Student: I have two sequences to work from. The first is the target, an antibiotic biosynthesis monooxygenase from Gammaproteobacteria: MAIGMIARIKIQEGKNDEFEAVFKKLEAAVAENEDGCNFYSCHRTEDPNVYVVLEQYKDGDAMAAHGKSDHFRTFGREMGAFMDGRPDLEQLTSIS
The second is the starting binder, a nanobody: EVQLVESGGGLVQAGGSLRLSCVASGITFDMPMNAWYRQPPGNERDWVATIYYFFPHYADSVKGRFTVSRDNAKNTLYLQMNSLEPEDTATYYCWDYLRNIWGQGTLVTVSS

Predicted starting complex, target first:
């Protein structure tokens, strides 16, 4: 069963352009390098300081590989400069 | 079968330092997230620090004084606590998000 993840990320006020630019690089790297990731997409919300990332992994090993990847470590560090606090995470199991 | 065991608590004078450890057994400490919480005497459990994959996050009350880290080779989560204040007195708990399990806690008492 696939593992879904909702990550809610609050950013520092006024850092939208910087955060989005780094996140687009991360999205591209995930698409290129993570065969086990079905989708990985960051979305704006009605709160301009809050983004939601929708993620799905084929299994737990794929999710672990995402977290250990060089691209996630690199771009995650860059976007961390624009974040305000810890991400809020919700893990899901697919029905199929 | 997965257990988290905290250690390193004790009595320390204000301004002092302690390093807490949380050892996982039964599995490798894993992503996406592990955290430290604390429960002051007679109060609710408060968030202290989180390590999200490799990225630390801190409550405002501990920023600059506490450092969270994880050593995968030792299967251990750490909390380095510097410049301790009496307000830091609490039982400190380790948390594993993936399995939603808690350790039993280690008491830190900071005297003035």
């Amino acid at each position: 069963m696939a593992i879904g993840m909702i990550a809610r990320i609050k950013i520092q006020e006024g850092k939208n352009d910087e955060f989005e630019a780094v996140f687009k690089k991360l999205e591209a790297a995930v698409a290129e390098n993570e065969d086990g990731c079905n989708f990985y997409s960051c979305h704006r919300t009605e709160d301009p300081n809050v983004y939601v990332v929708l993620e799905q992994y084929k299994d737990g090993d794929a999710m672990a590989a995402h977290g250990k990847s060089d691209h996630f470590r690199t771009f995650g560090r860059e976007m961390g400069a624009f974040m305000d606090g810890r991400p809020d995470l919700e893990q899901l199991t697919s029905i199929s | 079968e997965v257990q988290l065991v905290e250690s390193g608590g004790g009595l320390v004078q204000a301004g002092g330092s302690l390093r807490l450890s949380c050892v996982a057994s039964g599995i490798t400490f894993d992503m996406p997230m592990n955290a430290w919480y604390r429960q002051p005497p007679g109060n609710e459990r408060d968030w202290v620090a989180t390590i999200y994959y490799f990225f630390p996050h801190y409550a405002d009350s501990v920023k600059g004084r506490f450092t969270v880290s994880r050593d995968n080779a030792k299967n251990t989560l750490y909390l380095q606590m510097n410049s301790l204040e009496p307000e830091d007195t609490a039982t400190y708990y380790c948390w594993d998000y993936l399995r939603n399990i808690w350790g039993q806690g280690t008491l830190v008492t900071v005297s003035s």
Which part of the target is in play?

Tutor: The modelled site combines a helical stretch from Met63 to Gly80, a loop from Met83 to Pro87, and strand residues Met5 and Leu89 to Gln91. It offers greasy surface at Met63, Phe72, Pro87 and Leu89, and positive charge at Lys68, Arg73, Arg77 and Arg86. Binder residues are numbered sequentially along the chain. Nothing here was measured in a lab: a structure prediction model supplied the poses, and its interface score decided whether each mutation counts as helpful or harmful. For the starting nanobody, it gives no pose worth trusting.

Student: Then the starting nanobody is the baseline. What does H57S do, in CDR2?

Tutor: It is predicted to impair binding, so the baseline stays. Serine is smaller than histidine and has no ring. Neither version is placed reliably, though, so no contact explains the drop.

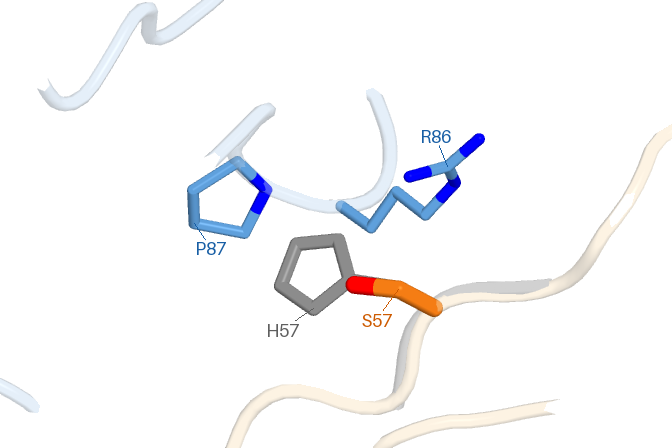
Close-up of H57S, with the old binder laid onto the new pose: old side chain gray, new one orange, target residues Arg86 and Pro87 blue. Only one of the repeated predictions is pictured each time, with dashes for its possible hydrogen bonds; only those that persist from model to model count as bonds in the text.

Student: And F55S, also in CDR2?

Tutor: The predicted effect is negative, and the baseline is unchanged. The mutation swaps a large aromatic side chain for a small polar one. A loss of greasy surface may be the reason, but without a dependable pose before or after, that is only a guess.

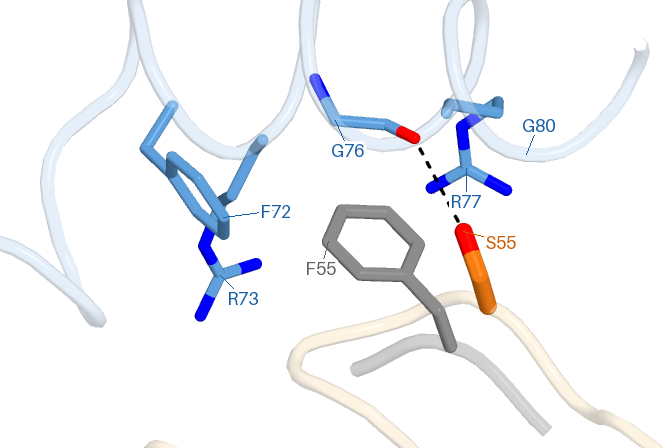
Close-up of F55S, with target residues Phe72, Arg73, Gly76, Arg77 and Gly80.

Student: Next is CDR3. What about Y97R?

Tutor: Predicted affinity falls, so Tyr97 remains. An aromatic side chain gives way to a long, positively charged one. Again, neither model shows trustworthy contacts, and the cause stays open.

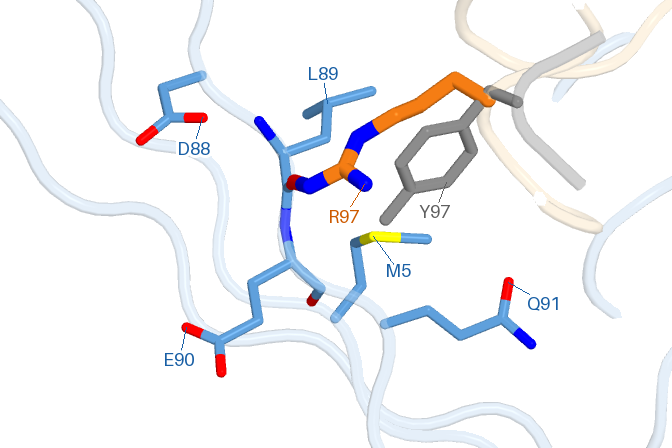
Close-up of Y97R, with target residues Met5, Asp88, Leu89, Glu90 and Gln91.

Student: Back in CDR2, how does T50I fare?

Tutor: It is predicted to weaken binding, and Thr50 is kept. Isoleucine is bulkier than threonine and lacks its hydroxyl group. Which of those differences matters can't be read from poses this uncertain.

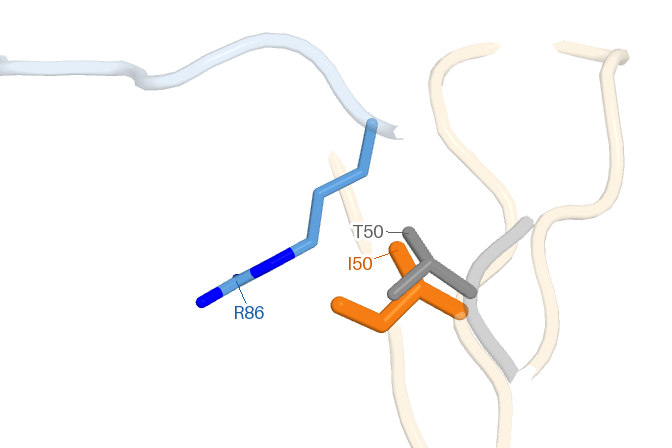
Close-up of T50I, with target residue Arg86.

Student: Position 57 again, this time H57F?

Tutor: This mutant is predicted to improve binding, and it becomes the new baseline. His57 had no reliable placement, whereas Phe57 is modelled against the target's Gly85, Arg86 and Pro87. A likely reason is that phenylalanine's uncharged aromatic ring suits this loop better than the more polar histidine.

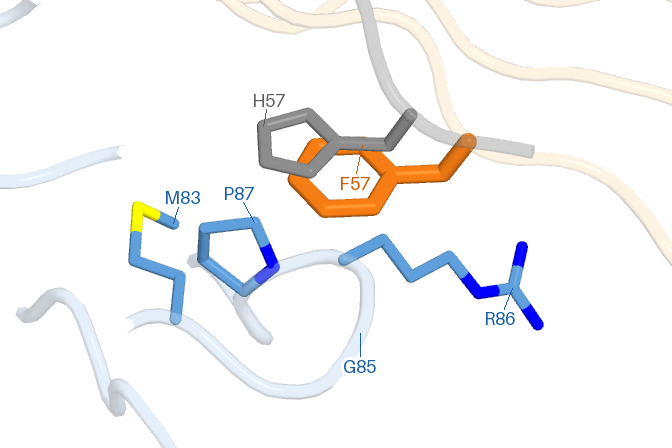
Close-up of H57F, with target residues Met83, Gly85, Arg86 and Pro87.

Student: With Phe57 in place, what happens with F54R in CDR2?

Tutor: The predicted effect is strongly negative, so the baseline keeps Phe54. That phenylalanine nestles among Phe72, Arg73, Gly76 and Arg77 on the target's helices. With arginine there, the confident pose disappears. Putting a positive charge where the target already has Arg73 and Arg77 probably causes repulsion, as well as costing an aromatic ring.

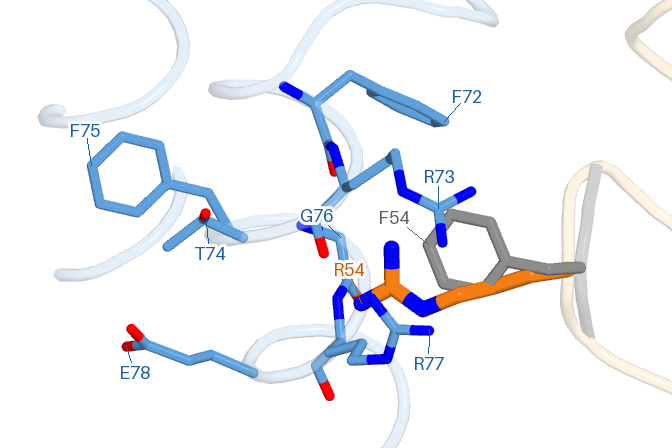
Close-up of F54R, with the variant laid onto the earlier design's pose and target residues Phe72, Arg73, Thr74, Phe75, Gly76, Arg77 and Glu78.

Student: Y97R was tried on the starting nanobody. What does it do on the Phe57 baseline?

Tutor: Here it is predicted to improve binding, and the baseline now carries Arg97 as well as Phe57. The Tyr97 side chain hydrogen-bonds to the target backbone at Leu89, Glu90 and Gln91 and also rests on Leu89. Arg97 keeps only the backbone hydrogen bond at Leu89, while the binder's Met33 gains contact with Pro87. On balance these contacts don't clearly account for the gain. The lesson is that one mutation can score differently on different backgrounds.

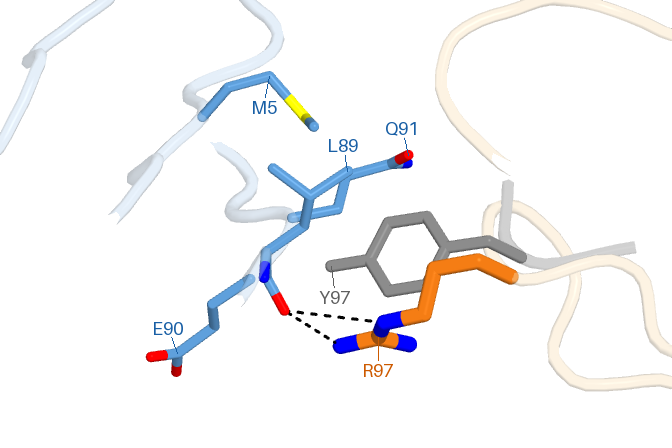
Close-up of Y97R, with target residues Met5, Leu89, Glu90 and Gln91.

Student: Met33 sits in CDR1. What about M33E?

Tutor: Predicted affinity is essentially unchanged, so Met33 stays. Methionine touches Pro87 and Leu89. Glu33 keeps Leu89, gives up Pro87 and forms a salt bridge with the target's Arg86, while the binder's Tyr37 and Thr50 gain hydrogen bonds to that same arginine. However, the binder's Arg97 now lies near Arg86, and the two positive charges should repel. That may offset the new polar contacts.

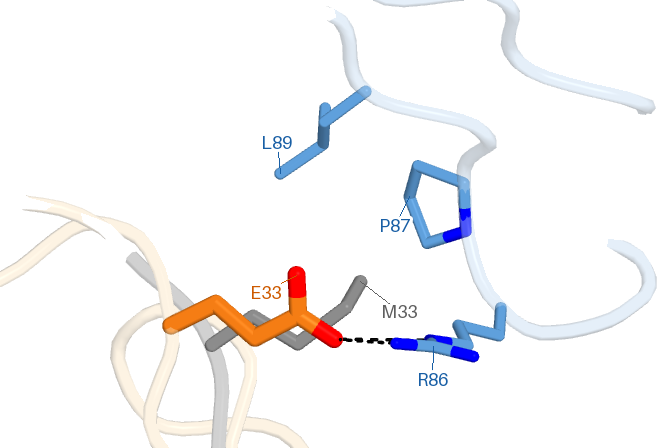
Close-up of M33E, with target residues Arg86, Pro87 and Leu89.

Student: Would a smaller greasy side chain do at position 57, as in F57V?

Tutor: It is predicted to impair binding badly, so Phe57 remains in the baseline. The phenylalanine lies against Gly85, Arg86 and Pro87, and with valine the model no longer places the binder confidently. Valine is greasy too, so the missing size and aromatic ring are the likelier problem.

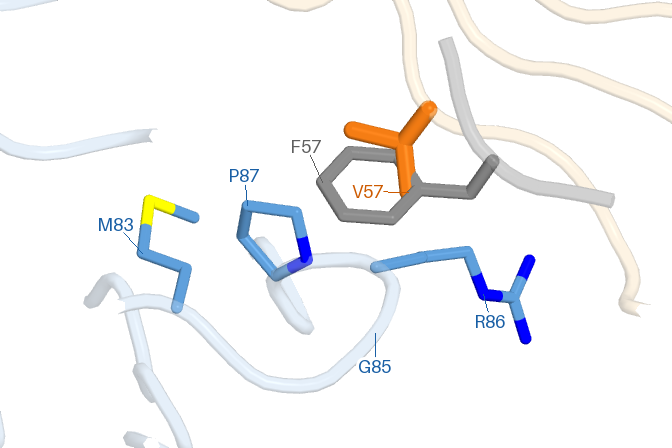
Close-up of F57V, with target residues Met83, Gly85, Arg86 and Pro87.

Student: What about a much larger residue in CDR1, P32W?

Tutor: Predicted affinity falls sharply, and Pro32 is retained. Proline makes a modest contact with Leu89, and the tryptophan mutant has no dependable pose. Tryptophan is far bulkier, so it may simply not fit in the space proline occupies.

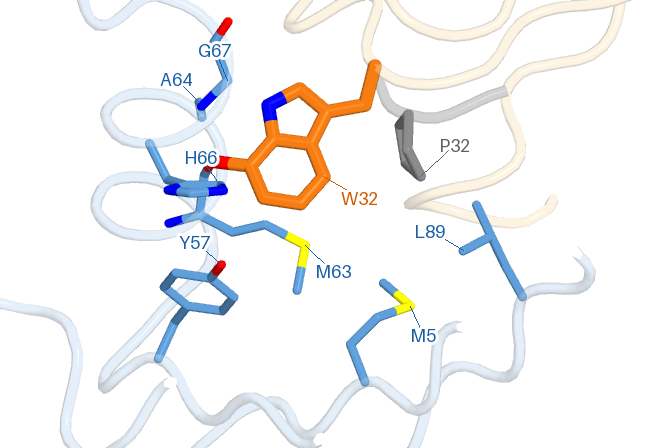
Close-up of P32W, with target residues Met5, Tyr57, Met63, Ala64, His66, Gly67 and Leu89.

Student: And F55G, which removes the side chain in CDR2?

Tutor: The predicted effect is negative, and large, so the baseline still has Phe55. That residue covers Gly76, Arg77 and Gly80 on the target's helix. Glycine has no side chain to cover them with, which probably explains why the confident pose is lost.

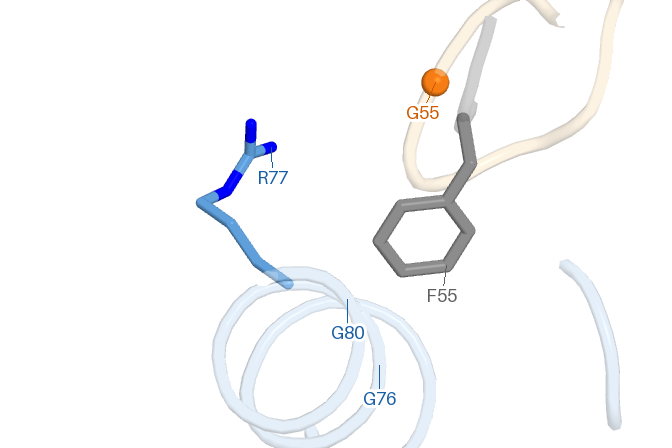
Close-up of F55G, with target residues Gly76, Arg77 and Gly80.

Student: Leucine is larger than valine. Does F57L behave differently?

Tutor: No, it too is predicted to impair binding severely, and Phe57 stays. The contacts with Gly85, Arg86 and Pro87 can no longer be modelled with confidence. Since leucine is greasy and fairly large, this points towards the aromatic ring as what matters here.

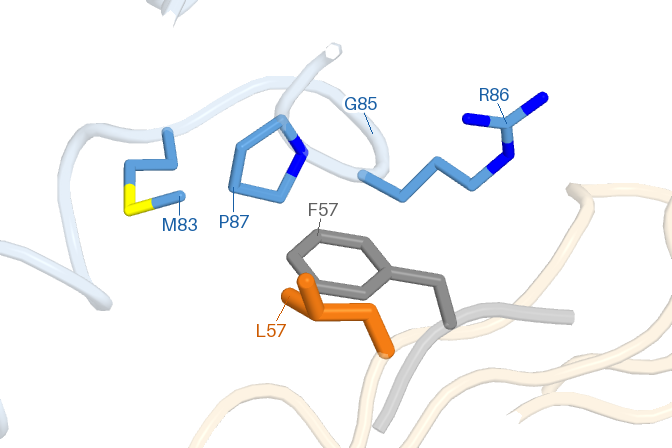
Close-up of F57L, with target residues Met83, Gly85, Arg86 and Pro87.

Student: What does Y52M do, in the same loop?

Tutor: It greatly lowers predicted affinity, so the baseline holds on to Tyr52. The tyrosine spans Met83, Pro87 and Leu89, linking the target's loop and strand. Methionine is greasy but flexible and has no ring, and the mutant has no reliable pose. An aromatic side chain seems to suit this patch better.

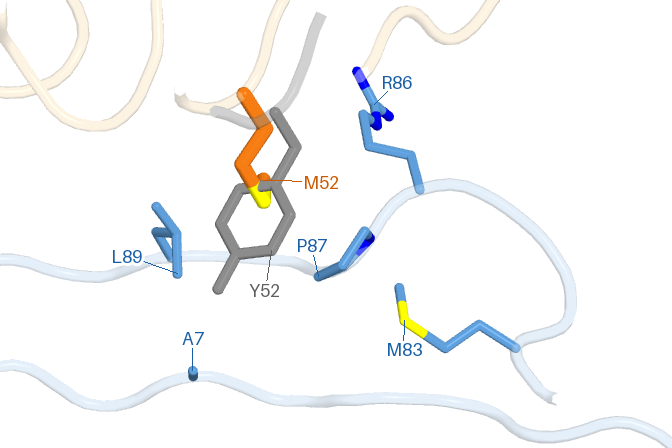
Close-up of Y52M, with target residues Ala7, Met83, Arg86, Pro87 and Leu89.

Student: And its neighbour, Y53S?

Tutor: Binding is predicted to suffer heavily, and Tyr53 is kept. Tyrosine rests on Gly67 and Phe72. Ser53 still touches both, and its side chain even hydrogen-bonds to the Gly67 backbone, but the whole pose shifts. Tyr52, Phe54 and Phe55 pick up new contacts with Phe72 or Lys68, while Pro32 loses Leu89, Met33 loses Pro87 and Tyr52 loses Met83. The small serine probably fills too little space to hold the original arrangement.

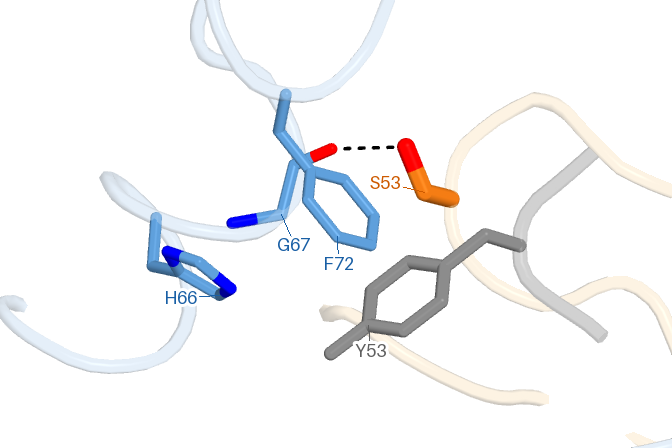
Close-up of Y53S, with target residues His66, Gly67 and Phe72.

Student: In CDR1, what is the effect of M31I?

Tutor: Predicted affinity drops, so Met31 remains. Methionine lies along Gly67 and Lys68, whereas Ile31 leaves them and only grazes Met63. Isoleucine is just as greasy but shorter and branched, so shape is the probable difference.

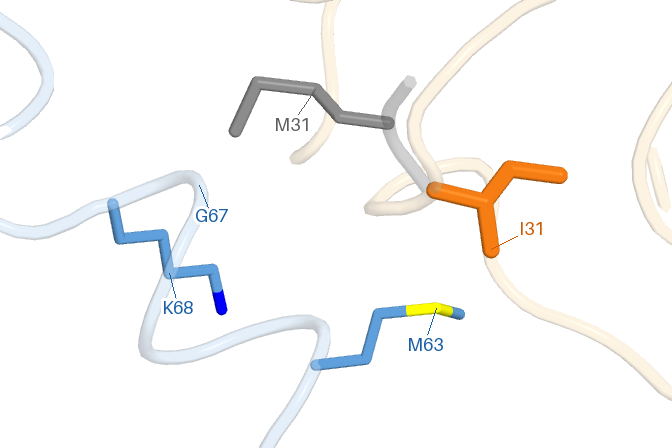
Close-up of M31I, with target residues Met63, Gly67 and Lys68.

Student: What about F55L, in CDR2?

Tutor: This one is predicted to improve binding, and it joins Phe57 and Arg97 in the baseline. Phe55 touches Gly76, Arg77 and Gly80, while Leu55 keeps only Gly80. Fewer contacts don't explain a gain. Perhaps a smaller greasy side chain fits better beside the helix, but that is an inference.

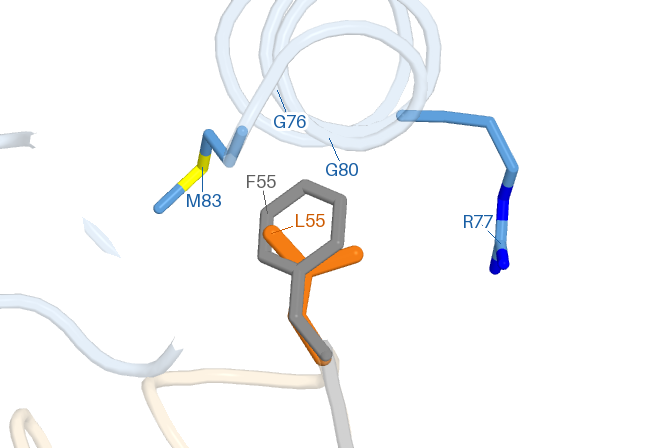
Close-up of F55L, with target residues Gly76, Arg77, Gly80 and Met83.

Student: So which design comes out on top?

Tutor: The baseline as it now stands, with H57F/Y97R/F55L. It is predicted to bind far better than the starting nanobody, though the model is only moderately confident in its interface. The full sequence is: EVQLVESGGGLVQAGGSLRLSCVASGITFDMPMNAWYRQPPGNERDWVATIYYFLPFYADSVKGRFTVSRDNAKNTLYLQMNSLEPEDTATYYCWDRLRNIWGQGTLVTVSS

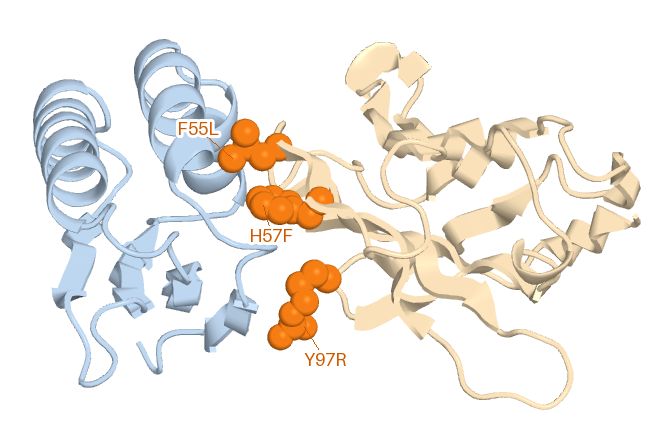
The whole final complex, with the target pale blue, the binder pale orange, and the side chains that differ from the start shown as orange spheres.

Student: What does this target want from a binder, then?

Tutor: The predictions favor a CDR2 rich in aromatic side chains. Tyr52 covers Met83, Pro87 and Leu89; Tyr53 covers Gly67 and Phe72; Phe54 sits among Phe72, Arg73, Gly76 and Arg77; and Phe57 lies against the loop from Met83 to Pro87. Position 57 is the best tested: phenylalanine is favored over histidine, valine and leucine, and serine scored below histidine.

Student: Does position 55 follow the same rule?

Tutor: Not quite. It wants a greasy side chain, but leucine is favored over phenylalanine, while glycine and serine both score worse than phenylalanine.

Student: And the other loops?

Tutor: In CDR1, the predictions favor Met31 over isoleucine and the compact Pro32 over tryptophan. Position 33 tolerates methionine or glutamate about equally. In CDR3, Arg97 helps only once Phe57 is present, so its value depends on context. Thr50 beat isoleucine, but only on the starting nanobody, where the pose was unreliable. The final model also shows Asp30 in a salt bridge with the target's Lys68, and Leu98 against Met63 and Gln91, though neither was mutated.

Student: What should a designer avoid?

Tutor: Avoid a positive charge at position 54, facing Arg73 and Arg77; small side chains at 53 and 55; non-aromatic ones at 52 and 57; and a bulky residue at 32. All of this is what the predictions favor, and whether any of these designs really binds is still unknown.